# Side-chain replacements in a minibinder against a DUF507 protein

The starting design is a 94-residue minibinder that lays its β-sheet across the helices of a bacterial DUF507 family protein and pairs one edge with a target strand.

Target sequence: MRLREEQIRRLAEKVCSDLMAEALIVPKQGRNAVVEGIAGAIIQDIRREQALEKDAERMLDDTIAAMGRGAADIDRRRMLRMIKEKLAKDRKIVL

Starting design: SKKIKKLVKKAKKAMKKDFKKLFGPDAKPDPKKYGALVVKLDGINVVVFAMADPVVGPSLVAVLRDKDDPKPVRAILSPLPNLIEVKLPAKSLQ

Predicted starting complex, target first:
């Protein structure tokens, strides 16, 4: 999912406003603190996934470079998926 | 609406799938301890669960789905300790 930070902050504000309008939450230290908390969690989650993706691609390229003669037969997409799933499990990241 | 119920069901399934990663290995989702709301903005549908978890405290779990992205939705935990009080609506008791 490709979201810009400005879109994430607008989404966080709407989520907070809608939850308050439905009386599902009551802010204790002001509405803005809640909005920033929601936006920050979404931004951090997206950044953790992007970092995982970069690391998985780097690990795949390193693995293929080390294989030499066998590299021509590699299913890169399948191998990348396996590396990403392992990294997500190790880092406790939801993909 | 039947569309909204299907969206909430899919979001609940996604949250349950990754619940242990979000709340710890012994966590068990309790459907009576959270309210759910659908929020729509700019082609993005978000199912938000407001819950009071005894370990993490008051929290929101946002399950996001981009209308144009066929990939699975993602559950994002927003722990908001000391920032919110979670209220359960009377209509969500059953």
């Amino acid at each position: 999912m490709r979201l810009r930070e400005e879109q994430i902050r607008r989404l966080a504000e709407k989520v907070c406003s809608d939850l308050m309008a439905e009386a599902l939450i009551v802010p204790k230290q002001g509405r803005n603190a809640v909005v920033e908390g929601i936006a920050g969690a979404i931004i951090q989650d997206i950044r953790r996934e992007q970092a995982l993706e970069k690391d998985a691609e780097r690990m795949l390229d390193d693995t293929i470079a080390a294989m030499g003669r066998g590299a021509a037969d590699i299913d890169r997409r399948r191998m990348l998926r396996m590396i990403k799933e392992k990294l997500a499990k190790d880092r406790k990241i939801v993909l | 609406s039947k569309k909204i119920k299907k969206l909430v069901k899919k979001a609940k399934k996604a949250m349950k799938k990754d619940f242990k990663k979000l709340f710890g290995p012994d966590a068990k989702p309790d459907p009576k301890k959270y309210g759910a709301l659908v929020v729509k903005l700019d082609g993005i549908n978000v199912v938000v669960f407001a819950m009071a978890d005894p370990v993490v405290g008051p929290s929101l779990v946002a399950v996001l789905r981009d209308k144009d992205d066929p990939k699975p939705v993602r559950a994002i935990l927003s722990p908001l300790p000391n920032l919110i009080e979670v209220k359960l609506p009377a209509k969500s008791l059953q």

The binder's sheet covers target Leu11, Val15, Leu19 and Ile38, while binder Asp42 and Arg74 form salt bridges. Its first helix reaches target Val94, near the C-terminus.

All structures and binding effects here are predictions, and experiments might show otherwise. Each mutant is made from and compared with the working design, the best so far, and its replacements carry forward only where stated.

## 1. I84V

Binder Ile84 rests against target Ile25 and Val34. What does shortening it with I84V do?

The mutant is expected to be a weaker binder. Valine keeps both partners, but binder Leu80, Leu83 and Lys87 lose packing, suggesting that isoleucine's extra carbon helps seat this edge.

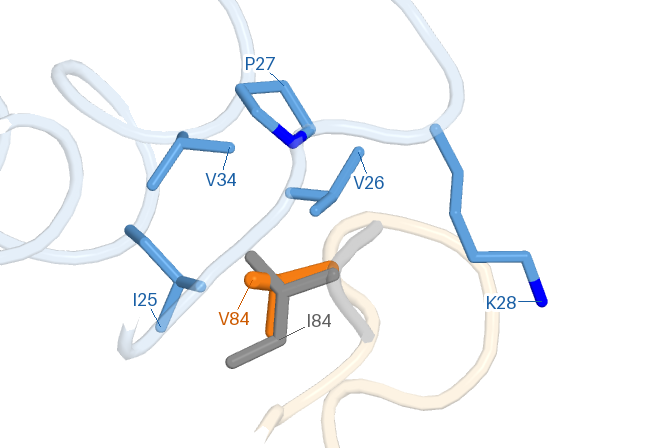
I84V beside target Ile25 and Val34, with the old side chain gray, the new one orange and target residues blue. In every panel, a dashed line is a polar contact in that particular model; the description keeps to bonds found in a majority of the models.

## 2. L77V and E85W

Binder Leu77 grazes target Ala41, and binder Glu85 pairs backbones with target Val26. How do L77V and E85W fare?

The pair is computed to be unfavorable. The mutant cannot be placed reliably on the target, so contacts cannot show which replacement is responsible.

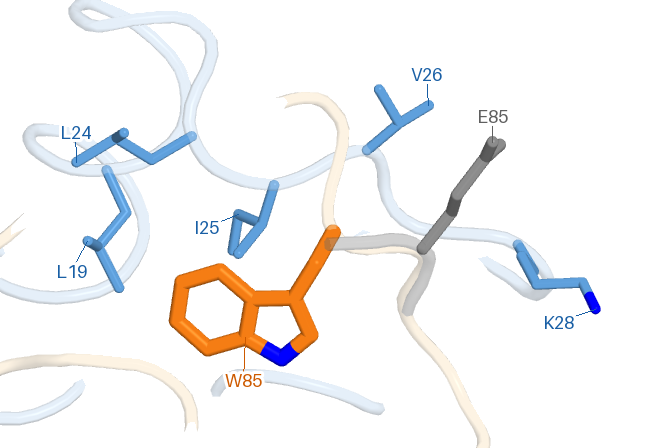
E85W overlaid on the working design's pose, near target Leu24, Val26 and Lys28.

## 3. S78V

Binder Ser78, on strand 4, only brushes target Gly37, Ile38 and Ala41. What follows from S78V?

The replacement is computed to be favorable and enters the working design. Valine settles against target Ile38 and Ala41, probably suiting this nonpolar patch better than a small hydroxyl-bearing side chain.

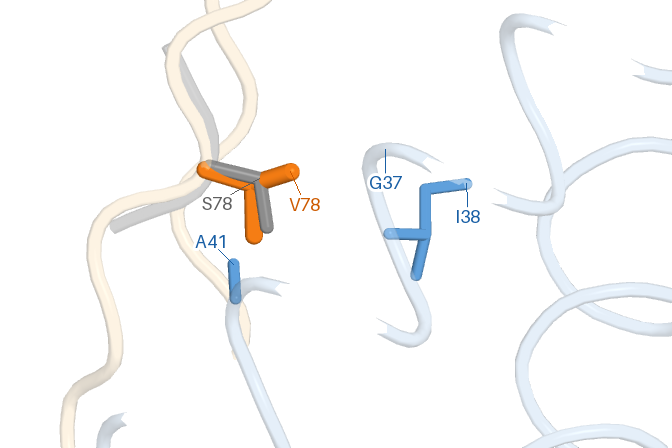
S78V beside target Gly37, Ile38 and Ala41.

## 4. R65F and V73K

Binder Arg65 has no consistent partner, and binder Val73 skims target Leu95. What do R65F and V73K do on these adjacent strands?

This mutant is expected to be a stronger binder, and both replacements carry forward. Lys73 lies against target Met1, Phe65 grazes it, and binder Lys21 regains target Val94. The added packing may help, though neither replacement is tested alone.

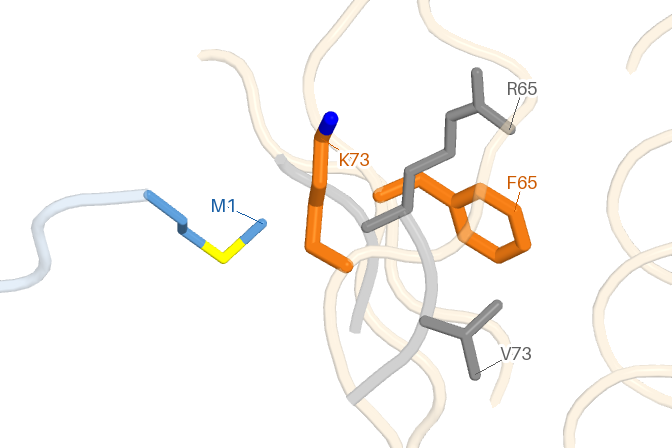
V73K and R65F around target Met1.

## 5. L37I and V78S

Binder Leu37 contacts target Asp18, Leu19, Glu22 and Leu24, while binder Val78 covers target Ile38 and Ala41. What if L37I accompanies the reversal V78S?

Predicted binding is about unchanged. Ile37 loses target Leu24, Ser78 makes only light contact, and binder Asp42 gains a hydrogen bond to target Gln7. That bond may compensate, or valine's advantage may depend on context.

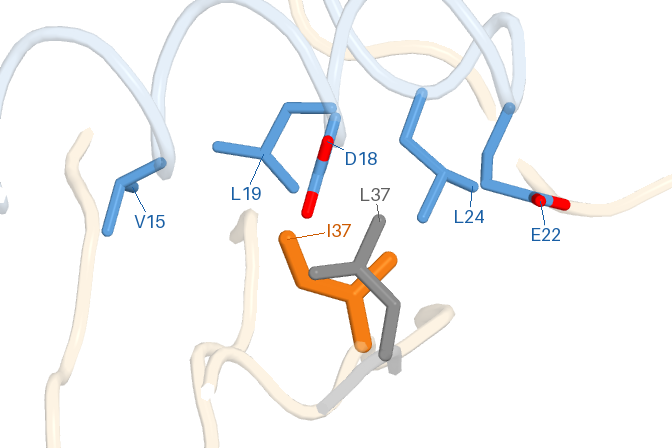
L37I among target Asp18, Leu19, Glu22 and Leu24.

## 6. A36V

Binder Ala36, on strand 1, just reaches target Leu24. Does A36V make a difference?

It is computed to be neutral. Valine's contact is equally faint, so the added bulk apparently covers little target surface.

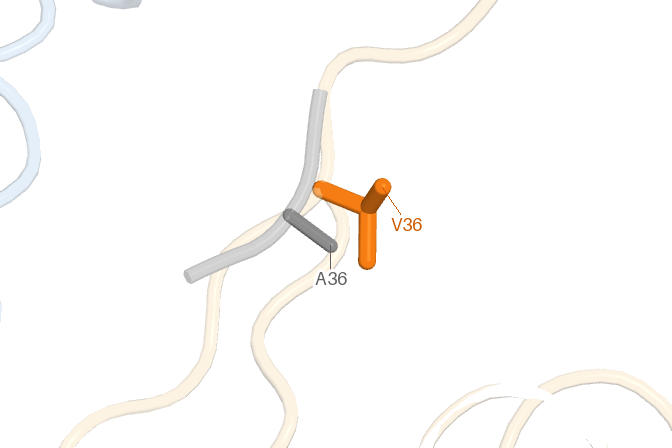
A36V, with no target residue near enough to draw.

## 7. D18L and A36V

Binder Asp18, in the first helix, meets target Val94, and binder Ala36 brushes target Leu24. What happens when D18L joins A36V?

The result is expected to be a stronger binder and becomes the working design. Both positions keep their partners, while binder Lys21 gains target Lys92 and binder Leu22 loses target Val94. Since A36V alone is neutral, D18L probably deserves the credit, perhaps for removing a charge beside a nonpolar side chain.

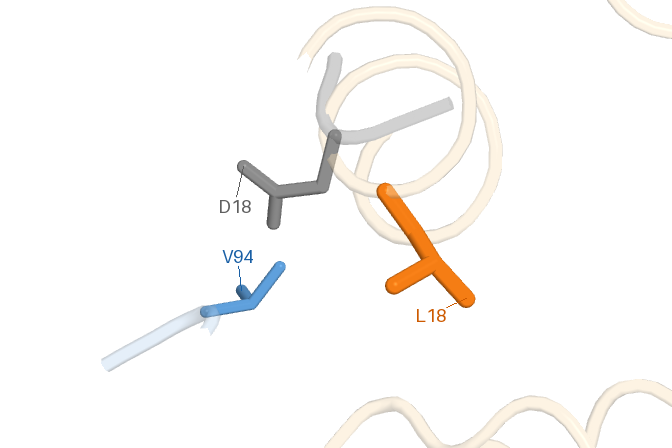
D18L next to target Val94.

## 8. L18Y and A50W

Binder Leu18 touches target Val94, and binder Ala50 skims target Leu19, Leu24 and Ile25. How do the aromatic replacements L18Y and A50W fare?

Together they are computed to be unfavorable. Tyr18 keeps its partner and Trp50 presses on target Leu19 and Leu24. Binder Leu22 gains a contact, but binder Lys21, Leu37 and Ile44 lose packing. Tryptophan may crowd the sheet, although tyrosine could also contribute.

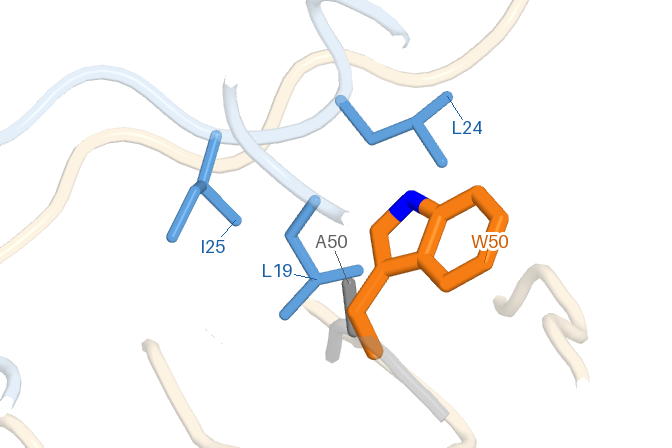
A50W facing target Leu19, Leu24 and Ile25.

## 9. K40S and V48L

Binder Lys40 grazes target Lys14, and binder Val48 sits on target Val15 and Leu19. What comes of K40S with V48L?

Expected binding stays about level. Both keep the same contacts, suggesting that position 48 has room for a slightly larger aliphatic side chain.

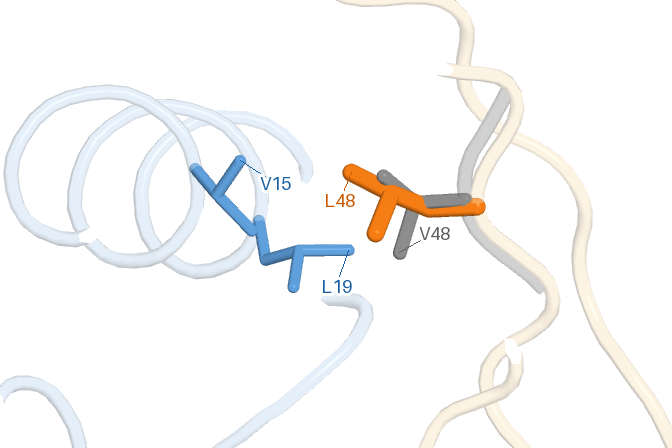
V48L against target Val15 and Leu19.

## 10. R74H and N82Q

Binder Arg74 forms salt bridges with target Asp45 and Glu49, bonds to the Asp45 backbone and touches target Ile46. Binder Asn82 brushes target Lys28 and Gln29. What do R74H and N82Q change?

The pair is computed to be neutral. His74 hydrogen-bonds to both acids, plausibly standing in for the salt bridges, while Gln82 remains peripheral.

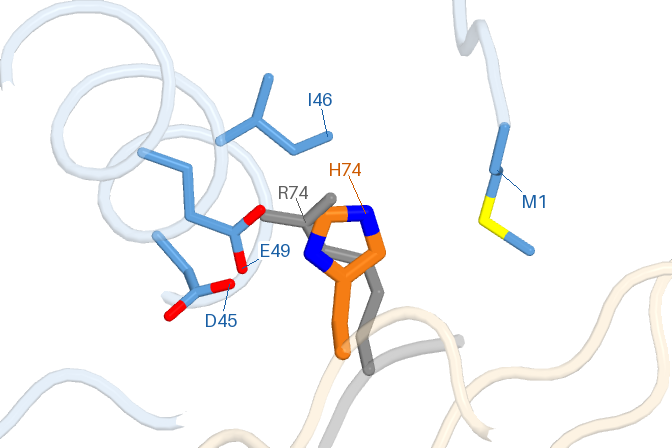
R74H near target Asp45, Ile46 and Glu49.

## 11. R74N and P89Y

Binder Arg74 engages those same acids, and binder Pro89 rests on target Leu24. What about R74N with P89Y?

This mutant is expected to be a much weaker binder. Neither new residue holds a contact, the binder shifts, and its Leu37, Val39 and Leu83 lose packing. Asparagine may be too short to reach the acids, but losing the rigid proline could matter too.

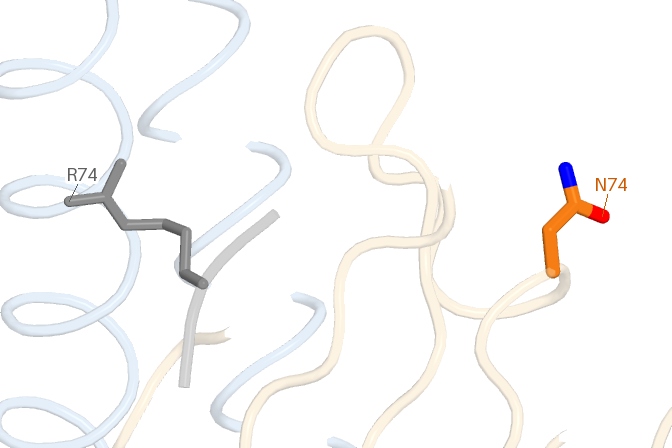
R74N with the earlier binder overlaid on the mutant's pose and no target residue near enough to draw.

## 12. K40T and A75L

Binder Lys40 and Ala75 lightly touch target Lys14 and Asp45, respectively. Do K40T and A75L matter?

Modelled binding hardly moves. Thr40 stays marginal and Leu75 reaches target Val94, a gain perhaps offset by packing lost at binder Ile44 and Leu83.

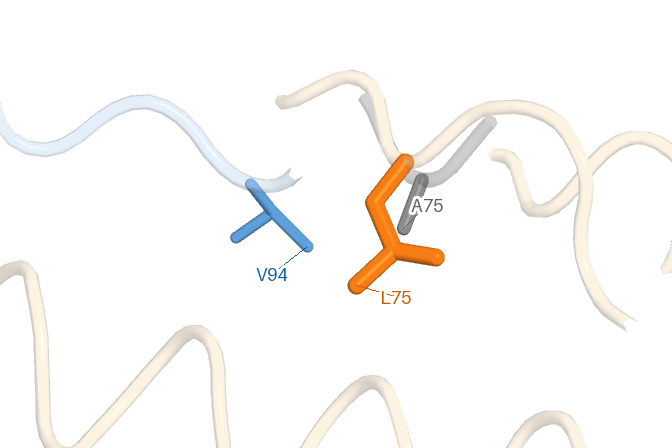
A75L beside target Val94.

## 13. D66E and K87V

Binder Asp66 contacts target Met1, while binder Lys87 pairs backbones with target Leu24 and leans on target Val26. What results from D66E and K87V?

The combination is computed to be neutral. Glu66 keeps its partner, and Val87 loses the packing but retains the backbone bond, which may be the more important contact.

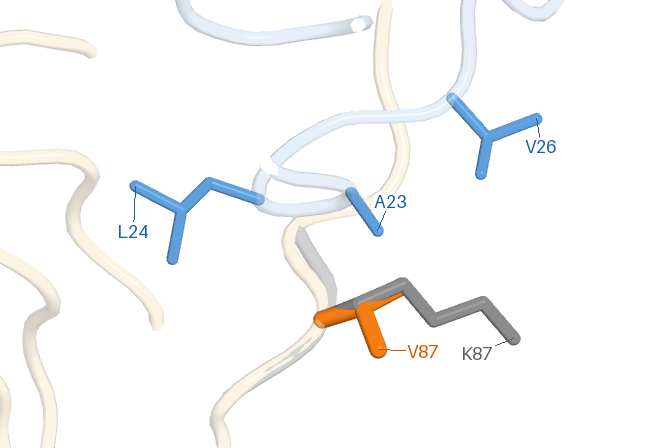
K87V alongside target Ala23, Leu24 and Val26.

## 14. P70D and N82D

In the binder's loops, Pro70 has no lasting contact and Asn82 skims target Lys28 and Gln29. How do the acidic replacements P70D and N82D fare?

Predicted binding is much the same. Asp82 gains a backbone hydrogen bond to target Gln29, apparently worth little, and Asp70 stays free of the target.

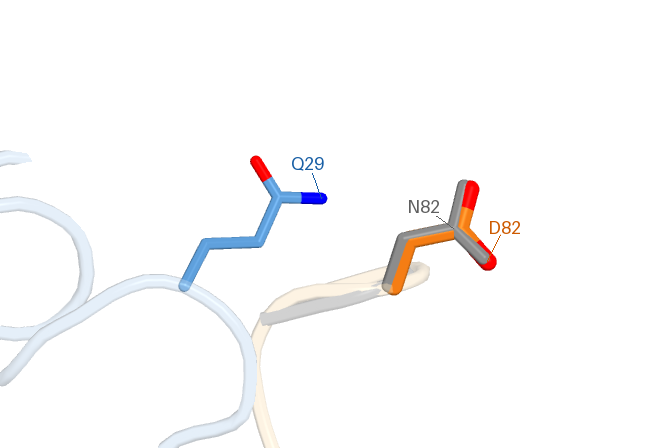
N82D next to target Gln29.

## 15. L18F and E85D

Binder Leu18 meets target Val94, and binder Glu85 bonds to the backbone of target Val26. What do L18F and E85D bring?

They are computed to be neutral. Both contacts persist, and Asp85 adds a salt bridge to target Lys28. Packing lost at binder Lys21, Ile76 and Leu83 may cancel that gain.

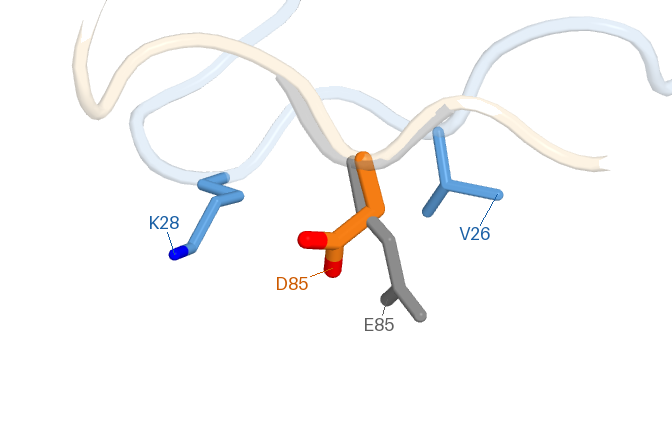
E85D with target Val26 and Lys28.

## 16. L18I

Binder Leu18 lies against target Val94. Does moving its branch point with L18I matter?

The mutant is expected to bind about equally well. Isoleucine keeps the contact, suggesting that nonpolar character counts for more here than exact shape.

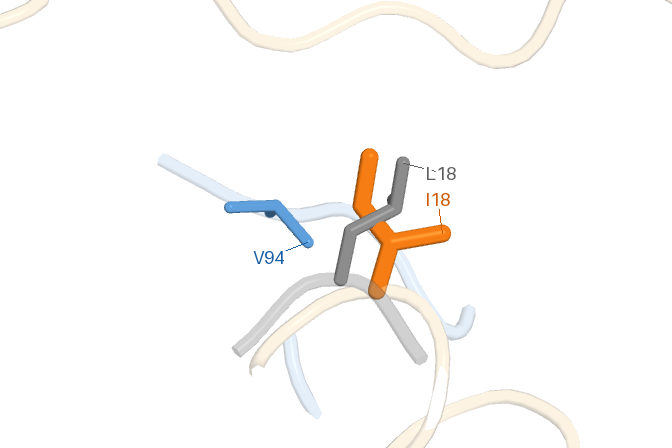
L18I against target Val94.

## 17. L37I and L64P

Binder Leu37 contacts target Asp18, Leu19 and Glu22, and binder Leu64, on strand 3, touches target Met1. What happens with L37I and L64P?

The computed effect is neutral, although proline often disrupts strands. Ile37 keeps its partners and Pro64 loses contact. New packing of binder Lys17 and Arg74 against target Val94 may compensate.

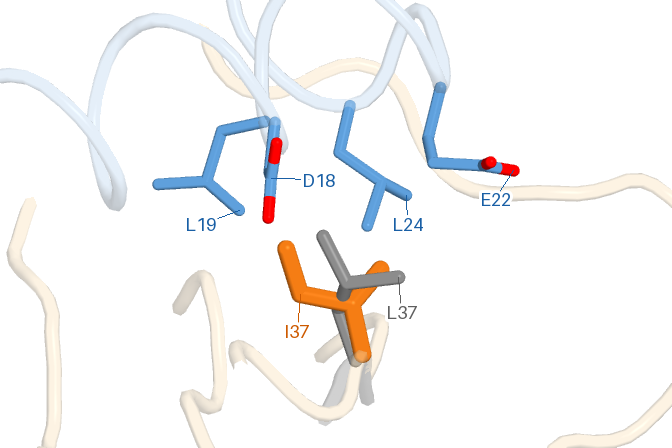
L37I facing target Asp18, Leu19 and Glu22.

## 18. L22K and L37I

Binder Leu22 grazes target Lys92, and binder Leu37 rests on target Asp18, Leu19 and Glu22. How does L22K combine with L37I?

Expected binding is essentially unchanged. Ile37 holds its contacts, but Lys22 approaches the like-charged target Arg48, and binder Leu18, Leu41 and Ile44 lose packing. The contacts do not explain this tolerance.

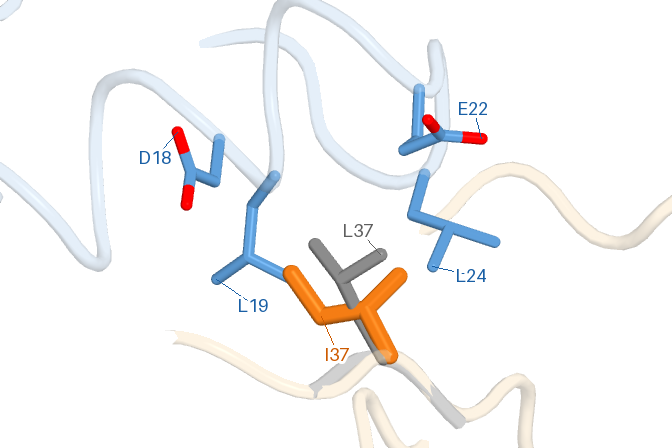
L37I near target Asp18, Leu19, Glu22 and Leu24.

## 19. L64Y and R74A

Binder Leu64 touches target Met1, and binder Arg74 bridges target Asp45 and Glu49. What is the effect of L64Y with R74A?

The pair is computed to be unfavorable. Tyr64 extends its contacts to target Leu11 and Ile42, but Ala74 cannot form the salt bridges. Their loss is the likelier cause, though it is not isolated.

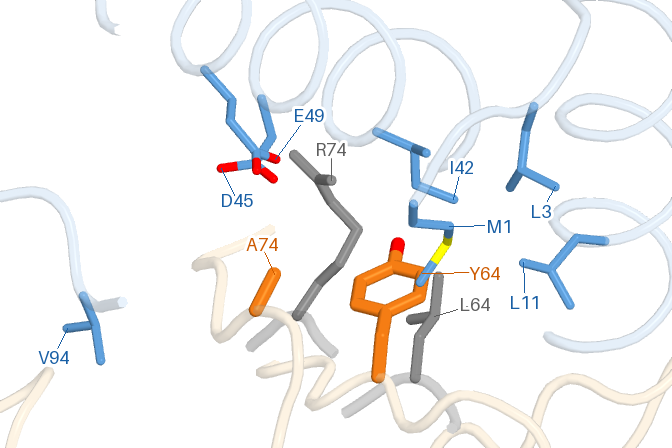
R74A and L64Y amid target Met1, Leu11, Ile42, Asp45 and Glu49.

## The final design

The best design overall is mutant 7, carrying D18L, A36V, R65F, V73K and S78V. It is expected to be a much stronger binder than the start, and its interface is predicted with confidence.

Final sequence: SKKIKKLVKKAKKAMKKLFKKLFGPDAKPDPKKYGVLVVKLDGINVVVFAMADPVVGPSLVAVLFDKDDPKPKRAILVPLPNLIEVKLPAKSLQ

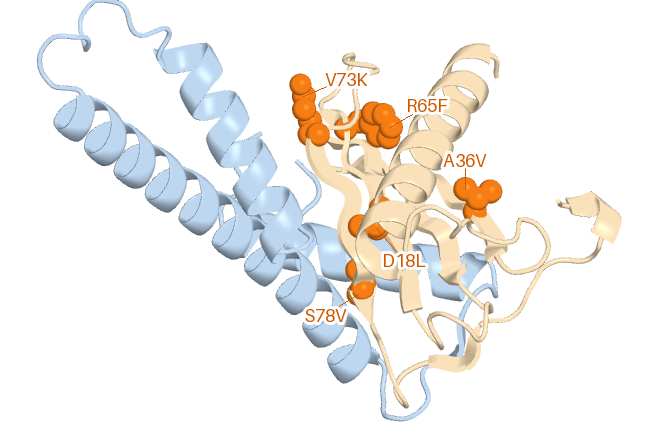
The final complex, with the target pale blue, the binder pale orange and side chains that differ from the start as orange spheres.

## What this target wants from a binder

The predictions favor an aliphatic sheet face, with binder positions 37, 39, 41, 46, 48, 60 and 76 covering the target's helices. They prefer isoleucine to valine at binder position 84 and, in at least one context, valine to serine at 78. Binder position 18 suits a nonpolar residue such as leucine or isoleucine, and binder Phe65 and Lys73 are favored as a pair near target Met1.

Among polar contacts, the predictions favor a side chain at binder position 74 that reaches target Asp45 and Glu49, as arginine and histidine do. The best design also keeps binder Asp42 against target Arg10, and backbone pairing from binder positions 83, 85 and 87 to target Lys28, Val26 and Leu24.

They argue against asparagine or alanine at binder position 74, tryptophan at 50 or 85, and tyrosine at 89, although each was tried only alongside another replacement.